The target is a cytochrome c from Cohaesibacter, possibly a single domain of the full protein. The site is mostly helical, with hydrophobic side chains lying among charged ones, many of them lysines and arginines.

Target sequence: MPLKRSIFFALCLTLSGAALAHQSVKNPAVKARMDGMVTINAAMKNLAQMAKGAAPYQQTTTDSAFKAIIEQSSKVPELFRSRQDDPVSEALPAIWSDFDVFSNKAKALQQAAEKASSAVTDQASLRSAMRAIGVTCKACHDSYRK

The binder is an antibody Fv, which starts as: VH: QVQLQQSGPGLVKPSGTLSLTCAVSGASIDLYYPWSWVRQSPGRGLEWIGGIDFIEDTYYSPSLKSRVTMSVDQPKNQFSLHLTSVTAADTAVYYCARAGIRSGYWGQGTLVTVSS VL: DIQLTQSPSSLSVSVGDRVTITCRASQANIKYLAWYQQKPGKAPKLLLYAASSLQSGVPSRFSGSGSGTDFTLTISSLQPEDFATYYCQHTDWKWFFGGGTKVEIK

Predicted structure:
């Protein structure tokens, strides 16, 4: 019986490892920024699965994912306005020395997602929209993420 | 720490198919970055072969487009190159790499020789 | 498509020399140009990105400049480990490489 309890405790510790990485963020402003990016990432993954044919196209899932991206990207300029840091943050200082440019790149993501939300009706139109959205994601991360 | 580890045979017969795989660790291959194959031979220098993006759209060099395919195995976090109808001109060191401004992530290289 | 023309194709130089390598693009508005160093049997190593930004761990004797169509890599005082081939690269959804510049011992 003690070996089975030890295995269960070890499994619980391994399952909590990802949660501990998120909980290691001590600055609440930095945590809010990271949570927003996690939400966008999850939505983008759902859309990508349908775009590449790994999941069947579903309009309701697509609409919900674009809504999440639009909502979170609209918050990005305000979430980043104040220079805040944390040991686990991957944000570069260039965000604040270049804040107007950074803010415009976040707006470009929002605008690409809004355009996609109104235009996407099938897998083919989703693939086209994902390419446009992906460019805006990459442009920001190339300049402002470690 | 993003790392790219290549695998695949180093010898291919003429008219055969060159097949290479790149295993990625430290990053998810389904993120926003495209993933590329590049080759290098003495007569050509560095030559971009093609790339595959996070939705598995492919972009190929015009000179190779008719013979090249690329694919992703998302569960294994790997992407692959297939080049058909090879000749001695395809003898080169092949590299996988991540596209981006900070394109500092390259595989170790695989010498592929096309010979009988 | 963009063509990148490097010059010279090779240099014969001594330790301590100032080395200058140029890369000319066939089209203007090249904003994201990278420089790579490659030694025999090794993958290319990123030196500079965005024309002038030094990659982490790269010695400060390496610098980059230029915009538009004309770009330059400079090694202010060549060291023995700097004998290698150097490539410029422009990346977009396609990749474009210069022809390379071999820097070899005189």
């Amino acid at each position: 019986m003690p070996l089975k309890r030890s295995i269960f405790f070890a499994l619980c510790l391994t399952l909590s490892g990802a949660a501990l990485a998120h909980q290691s963020v001590k600055n609440p402003a930095v945590k809010a920024r990271m949570d927003g990016m996690v939400t966008i990432n999850a939505a983008m993954k759902n859309l990508a699965q349908m775009a590449k044919g790994a999941a069947p196209y579903q309009q309701t899932t697509t609409d919900s994912a674009f809504k999440a991206i639009i909502e979170q990207s609209s918050k990005v300029p305000e979430l980043f306005r104040s220079r805040q840091d944390d040991p686990v943050s991957e944000a570069l200082p260039a965000i604040w020395s270049d804040f107007d440019v950074f803010s415009n790149k976040a707006k470009a993501l929002q605008q690409a997602a809004e355009k996609a939300s109104s235009a996407v009706t099938d897998q083919a139109s989703l693939r086209s929209a994902m390419r446009a959205i992906g460019v805006t994601c990459k442009a920001c991360h190339d300049s402002y993420r470690k | 720490q993003v790392q790219l580890q290549q695998s695949g045979p180093g010898l291919v017969k003429p008219s055969g198919t060159l097949s290479l795989t790149c295993a990625v660790s430290g990053a998810s291959i389904d993120l926003y970055y495209p993933w590329s194959w590049v080759r290098q031979s003495p007569g050509r220098g560095l030559e971009w072969i093609g790339g595959i993006d996070f939705i598995e759209d492919t972009y190929y060099s015009p000179s190779l487009k008719s013979r090249v395919t690329m694919s992703v195995d998302q569960p294994k976090n790997q992407f692959s190159l297939h080049l058909t109808s090879v000749t001695a001109a395809d003898t080169a060191v092949y590299y996988c790499a991540r596209a981006g401004i900070r394109s500092g992530y390259w595989g170790q290289g695989t010498l592929v020789t096309v010979s009988s | 498509d963009i063509q990148l023309t490097q010059s010279p194709s090779s240099l014969s130089v001594s330790v301590g020399d100032r080395v200058t390598i140029t890369c000319r693009a066939s089209q203007a508005n090249i904003k994201y140009l990278a420089w790579y160093q490659q030694k025999p049997g090794k993958a290319p190593k990123l030196l500079l990105y965005a024309a002038s930004s030094l990659q982490s761990g790269v010695p400060s004797r390496f610098s980059g400049s230029g915009s538009g169509t004309d770009f330059t890599l400079t090694i202010s005082s060549l060291q023995p480990e700097d004998f290698a081939t150097y490539y410029c690269q422009h990346t977009d959804w396609k990749w474009f490489f210069g022809g390379g510049t071999k820097v070899e011992i005189k």

H: and L: mark the antibody's heavy and light chains, each numbered sequentially, and residues without a prefix belong to the target. Every structure and every change in binding described here is computed, not measured. Each mutant is compared with the template, the best design up to that point.

Problem: How does H:Tyr32Ile, in CDR-H1, affect the starting design?

Solution: It is predicted to be damaging. The tyrosine rests against Cys137 and His141, whereas the isoleucine mutant cannot be placed reliably on the target. Hydrophobicity alone seems a poor substitute for the flat ring.

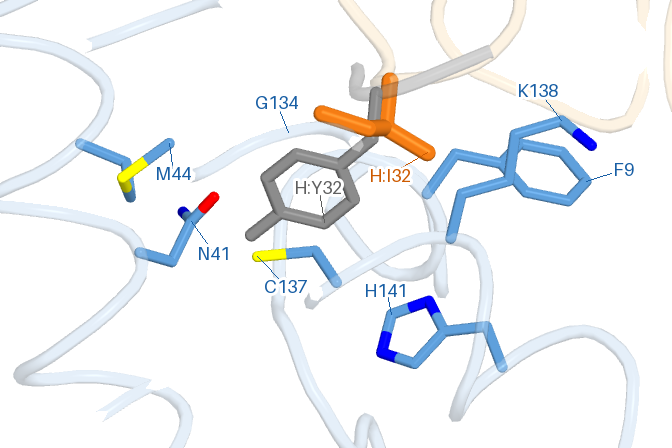
H:Tyr32Ile near Cys137 and His141, with the old side chain gray, the new one orange and target residues blue. These views use one predicted model apiece and draw its polar contacts as dashes; only those that persist from model to model count as bonds in the text.

Problem: What happens with a polar side chain there, in H:Tyr32Asn?

Solution: The mutant ranks far worse, and its binding mode is uncertain. Asparagine can form hydrogen bonds but probably lacks the reach and surface to cover Cys137 and His141.

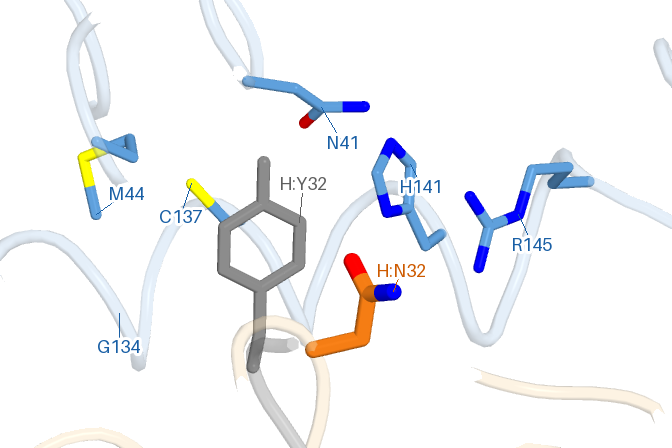
H:Tyr32Asn with Asn41, Cys137 and His141.

Problem: What comes of pairing H:Ser28Met with H:Tyr33Asn in CDR-H1?

Solution: The pair scores below the template. H:Ser28 only grazes Lys45, and H:Tyr33 lightly brushes Lys138, His141 and Asp142. The mutant has no dependable modelled position, and the two mutations cannot be judged separately.

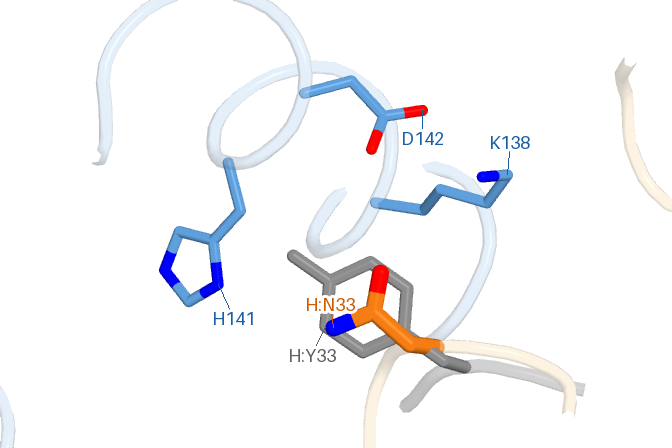
H:Tyr33Asn beside Lys138, His141 and Asp142.

Problem: How does H:Phe54Val fare in CDR-H2?

Solution: It is a much poorer predicted binder. The phenylalanine sits against Met44, Ala48, Met130 and Gly134, and with valine the docking becomes doubtful. Because glycine has no side chain, it plausibly leaves room that a ring fills and valine cannot.

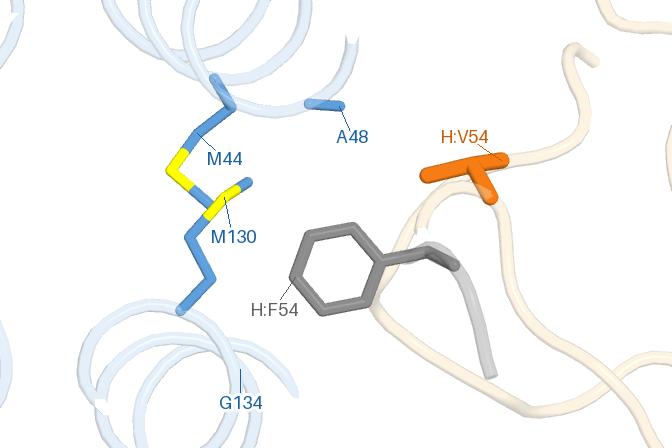
H:Phe54Val among Met44, Ala48, Met130 and Gly134.

Problem: What does H:Tyr32Val do?

Solution: It ranks worse, and no clear arrangement replaces the packing on Cys137 and His141. Isoleucine, asparagine and valine all fall short of tyrosine, suggesting that this position needs a large aromatic side chain.

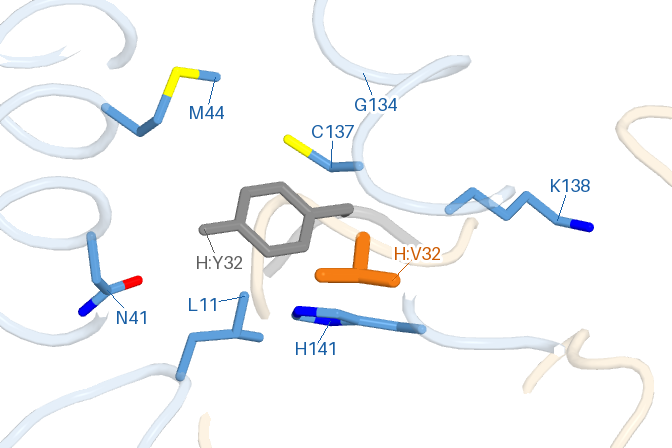
H:Tyr32Val with Met44, Cys137 and His141.

Problem: What is the effect of H:Tyr33Gly on its own?

Solution: It is predicted to be severely damaging, and the complex is left ill-defined. The tyrosine's faint contacts with Lys138, His141 and Asp142 hardly explain so large a drop. It may also support the loop, which glycine would make more flexible.

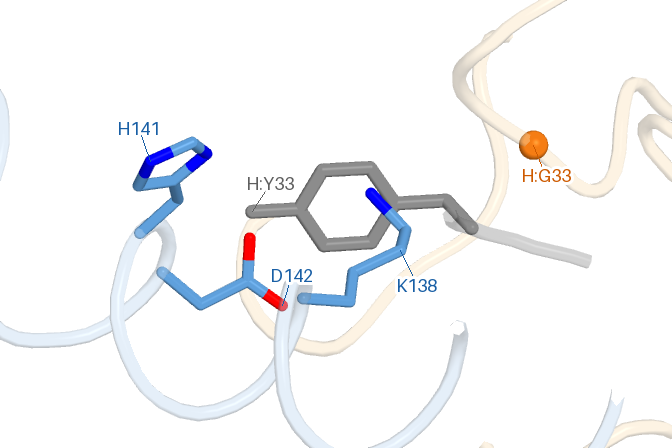
H:Tyr33Gly next to Lys138, His141 and Asp142.

Problem: How does H:Asp30Phe in CDR-H1 perform together with H:Ile101Val in CDR-H3?

Solution: The pair is predicted to be advantageous and enters the template. The aspartate only skims Lys45, Gln49 and Lys52, while the phenylalanine lies against Met44, Lys45 and Ala48. H:Val101 touches Asp142 as isoleucine did. The antibody also shifts, so that H:Tyr33 gains a hydrogen bond to Asp142 and H:Phe54 leaves Ala48. The new nonpolar packing is a plausible cause, but neither mutation is tested alone.

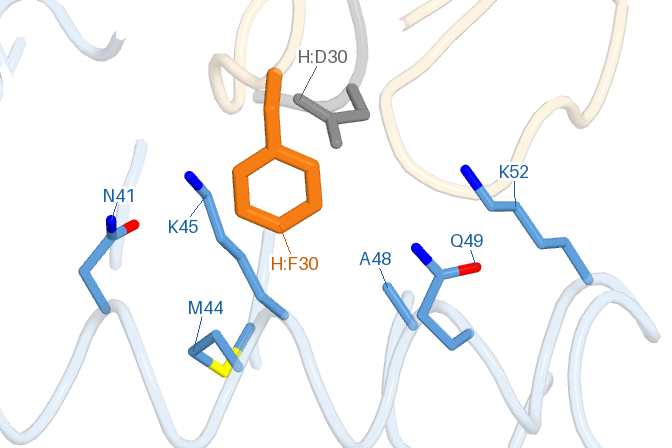
H:Asp30Phe with Met44, Lys45, Ala48, Gln49 and Lys52.

Problem: What follows from adding a hydroxyl to that ring, in H:Phe30Tyr?

Solution: The mutant scores far below the new template. Phenylalanine's packing on Met44, Lys45 and Ala48 gives way to an unresolved binding mode. The hydroxyl may be crowded or buried without a partner, and like the original aspartate it brings polarity to a spot that seems to prefer none.

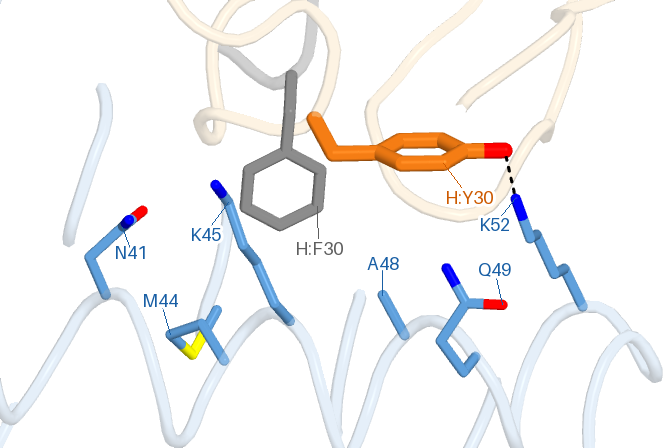
H:Phe30Tyr beside Met44, Lys45 and Ala48.

Problem: How does the CDR-H2 mutation H:Glu56Leu compare?

Solution: It ranks far worse, with no trustworthy placement. The glutamate both lies against Lys52 and forms a salt bridge with it. Leucine could offer packing but no charge, so the ionic pairing probably matters.

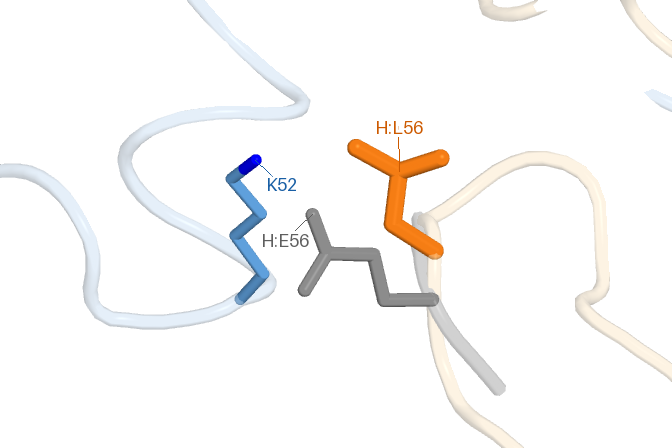
H:Glu56Leu and Lys52.

Problem: What results from H:Ser28Phe in CDR-H1 combined with H:Ile55Gln in CDR-H2?

Solution: This is a far poorer predicted binder, and where it sits is unclear. In the template, H:Ser28 makes only glancing contact with Lys4, while H:Ile55 nestles against Ala48 and Met130. A polar amide may suit that greasy surface badly, though the bulky ring at H:28 could also be responsible.

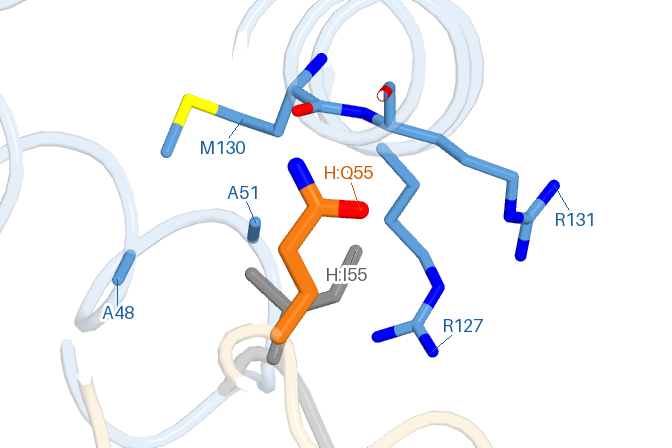
H:Ile55Gln, laid onto the earlier design's pose, with Ala48, Ala51, Arg127 and Met130.

Problem: What does H:Ala99Val do at the base of CDR-H3?

Solution: It ranks better and is carried forward. Neither alanine nor valine makes lasting contact with the target, but L:Trp93 now leans on Lys138. The effect is presumably indirect, perhaps through firmer packing beneath the loops.

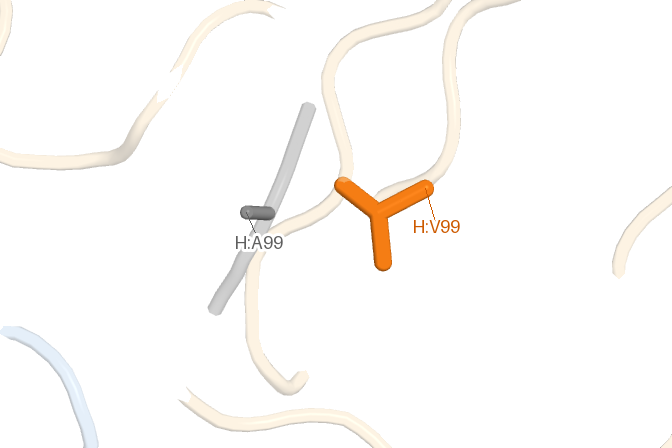
H:Ala99Val, with no target residue close enough to draw.

Problem: How does H:Phe54Ile fare?

Solution: It is predicted to be strongly damaging. Where the ring covers Met44, Met130 and Gly134, isoleucine just brushes Ala48. The hydrogen bonds from H:Tyr32 to Asn41 and from H:Tyr33 to Asp142 also disappear. Together with the valine result, this suggests that branched aliphatic side chains cannot fill the space, and that the ring helps seat CDR-H1 as well.

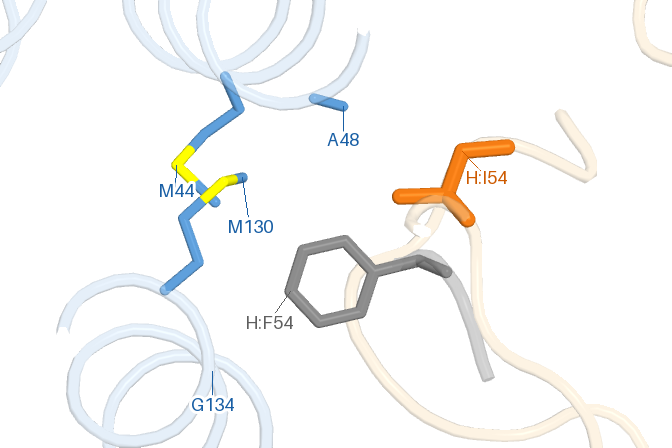
H:Phe54Ile among Met44, Ala48, Met130 and Gly134.

Problem: What happens when H:Gly100Glu puts a charge into CDR-H3?

Solution: The mutant is a better predicted binder and becomes the template. Neither residue touches the target consistently in this comparison. Elsewhere, Arg131 gains a salt bridge with H:Asp53 and a hydrogen bond with H:Tyr59, and H:Arg102 hydrogen-bonds to the backbone of His141. Replacing glycine may steady the loop, and a negative charge may suit this basic site.

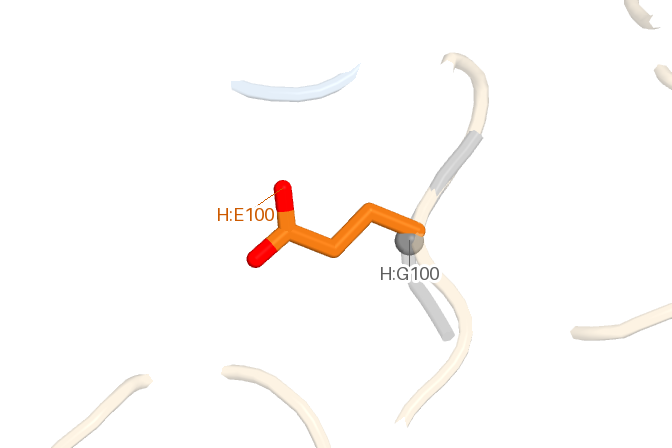
H:Gly100Glu, with no target residue in range.

Problem: What is the effect of H:Ser103Thr, further along CDR-H3?

Solution: It is predicted to be tolerated, ranking about level, so the template keeps serine. Neither side chain holds a contact with the target. H:Asp53 and H:Tyr59 lose their links to Arg131, which suggests that those links contribute little.

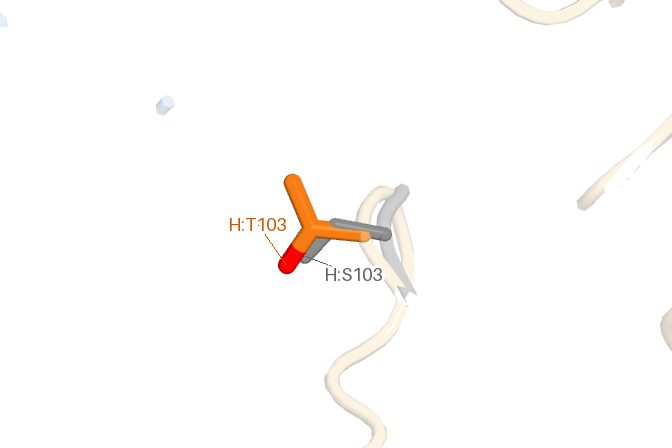
H:Ser103Thr, with no target residue nearby.

Problem: How does H:Leu31Ser, in CDR-H1, compare with the template?

Solution: It scores above the template and is kept. Neither leucine nor serine engages the target steadily. H:Phe30 loses its contact with Ala48, and H:Asp53 and H:Tyr59 lose theirs with Arg131, so the contacts do not explain the gain.

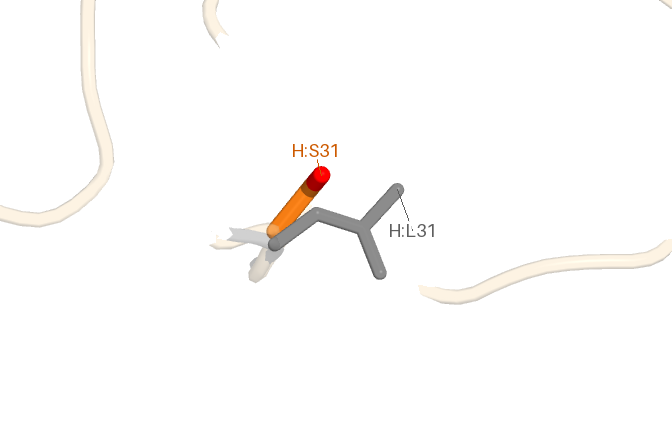
H:Leu31Ser, with no target residue close enough to show.

Problem: What does H:Val101Lys do beside Asp142?

Solution: It ranks worse, so valine stays. Lysine lies against Asp142 as valine does, but no salt bridge appears. Although H:Phe30 regains Ala48, H:Tyr32 loses its hydrogen bond to Asn41, and H:Arg102 loses both its packing on Leu92 and its hydrogen bond to the backbone of Asp142. A long, positive side chain may unsettle the neighbouring arginine in a way that a compact, nonpolar one does not.

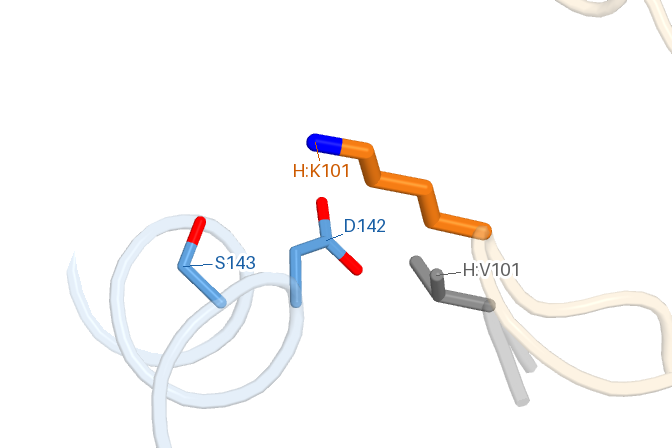
H:Val101Lys with Asp142 and Ser143.

The best design overall carries H:Asp30Phe, H:Leu31Ser, H:Ala99Val, H:Gly100Glu and H:Ile101Val. It is a far better predicted binder than the start, and its interface is modelled with confidence.

Final sequence: VH: QVQLQQSGPGLVKPSGTLSLTCAVSGASIFSYYPWSWVRQSPGRGLEWIGGIDFIEDTYYSPSLKSRVTMSVDQPKNQFSLHLTSVTAADTAVYYCARVEVRSGYWGQGTLVTVSS VL: DIQLTQSPSSLSVSVGDRVTITCRASQANIKYLAWYQQKPGKAPKLLLYAASSLQSGVPSRFSGSGSGTDFTLTISSLQPEDFATYYCQHTDWKWFFGGGTKVEIK

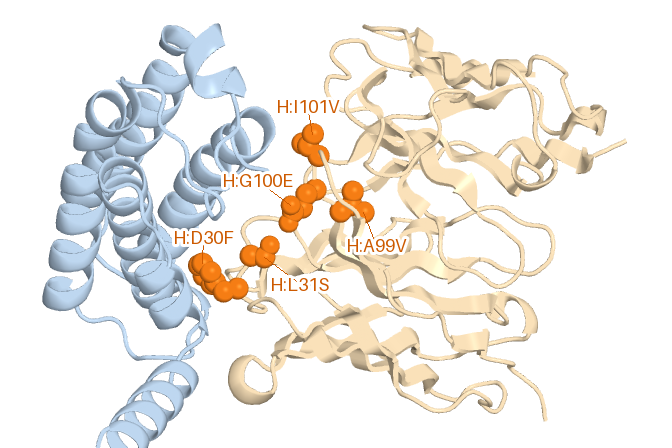
The whole final complex, with the target pale blue, the binder pale orange and the side chains that differ from the start as orange spheres.

Against this target, the predictions favor a core of aromatic rings. H:Phe54 covers Met44, Met130 and Gly134, and H:Phe30 lies on Met44 and Lys45. H:Tyr32 spans Met44, Cys137, Lys138 and His141 while hydrogen-bonding to Asn41, and H:Tyr33 engages Lys138 and Asp142. Beside them, the nonpolar H:Ile55 meets Ala48, Ala51 and Met130.

Around that core, the models favor acidic side chains facing basic ones. H:Glu56 pairs with Lys52, H:Asp57 with Arg127 and Arg131, and, in the final model, H:Glu100 with Arg145, though only the first pairing is tested by removal. H:Val101, H:Arg102 and L:Tyr32 gather around Asp142, and L:Trp93 rests on Val135 and Lys138. Positions with little direct contact also deserve attention, since serine at H:31 and valine at H:99 each improve the prediction.

The predictions argue against smaller, non-aromatic side chains at H:32 and H:54, glycine at H:33, a ring hydroxyl at H:30, loss of the charge at H:56, and lysine at H:101, even with an aspartate close by.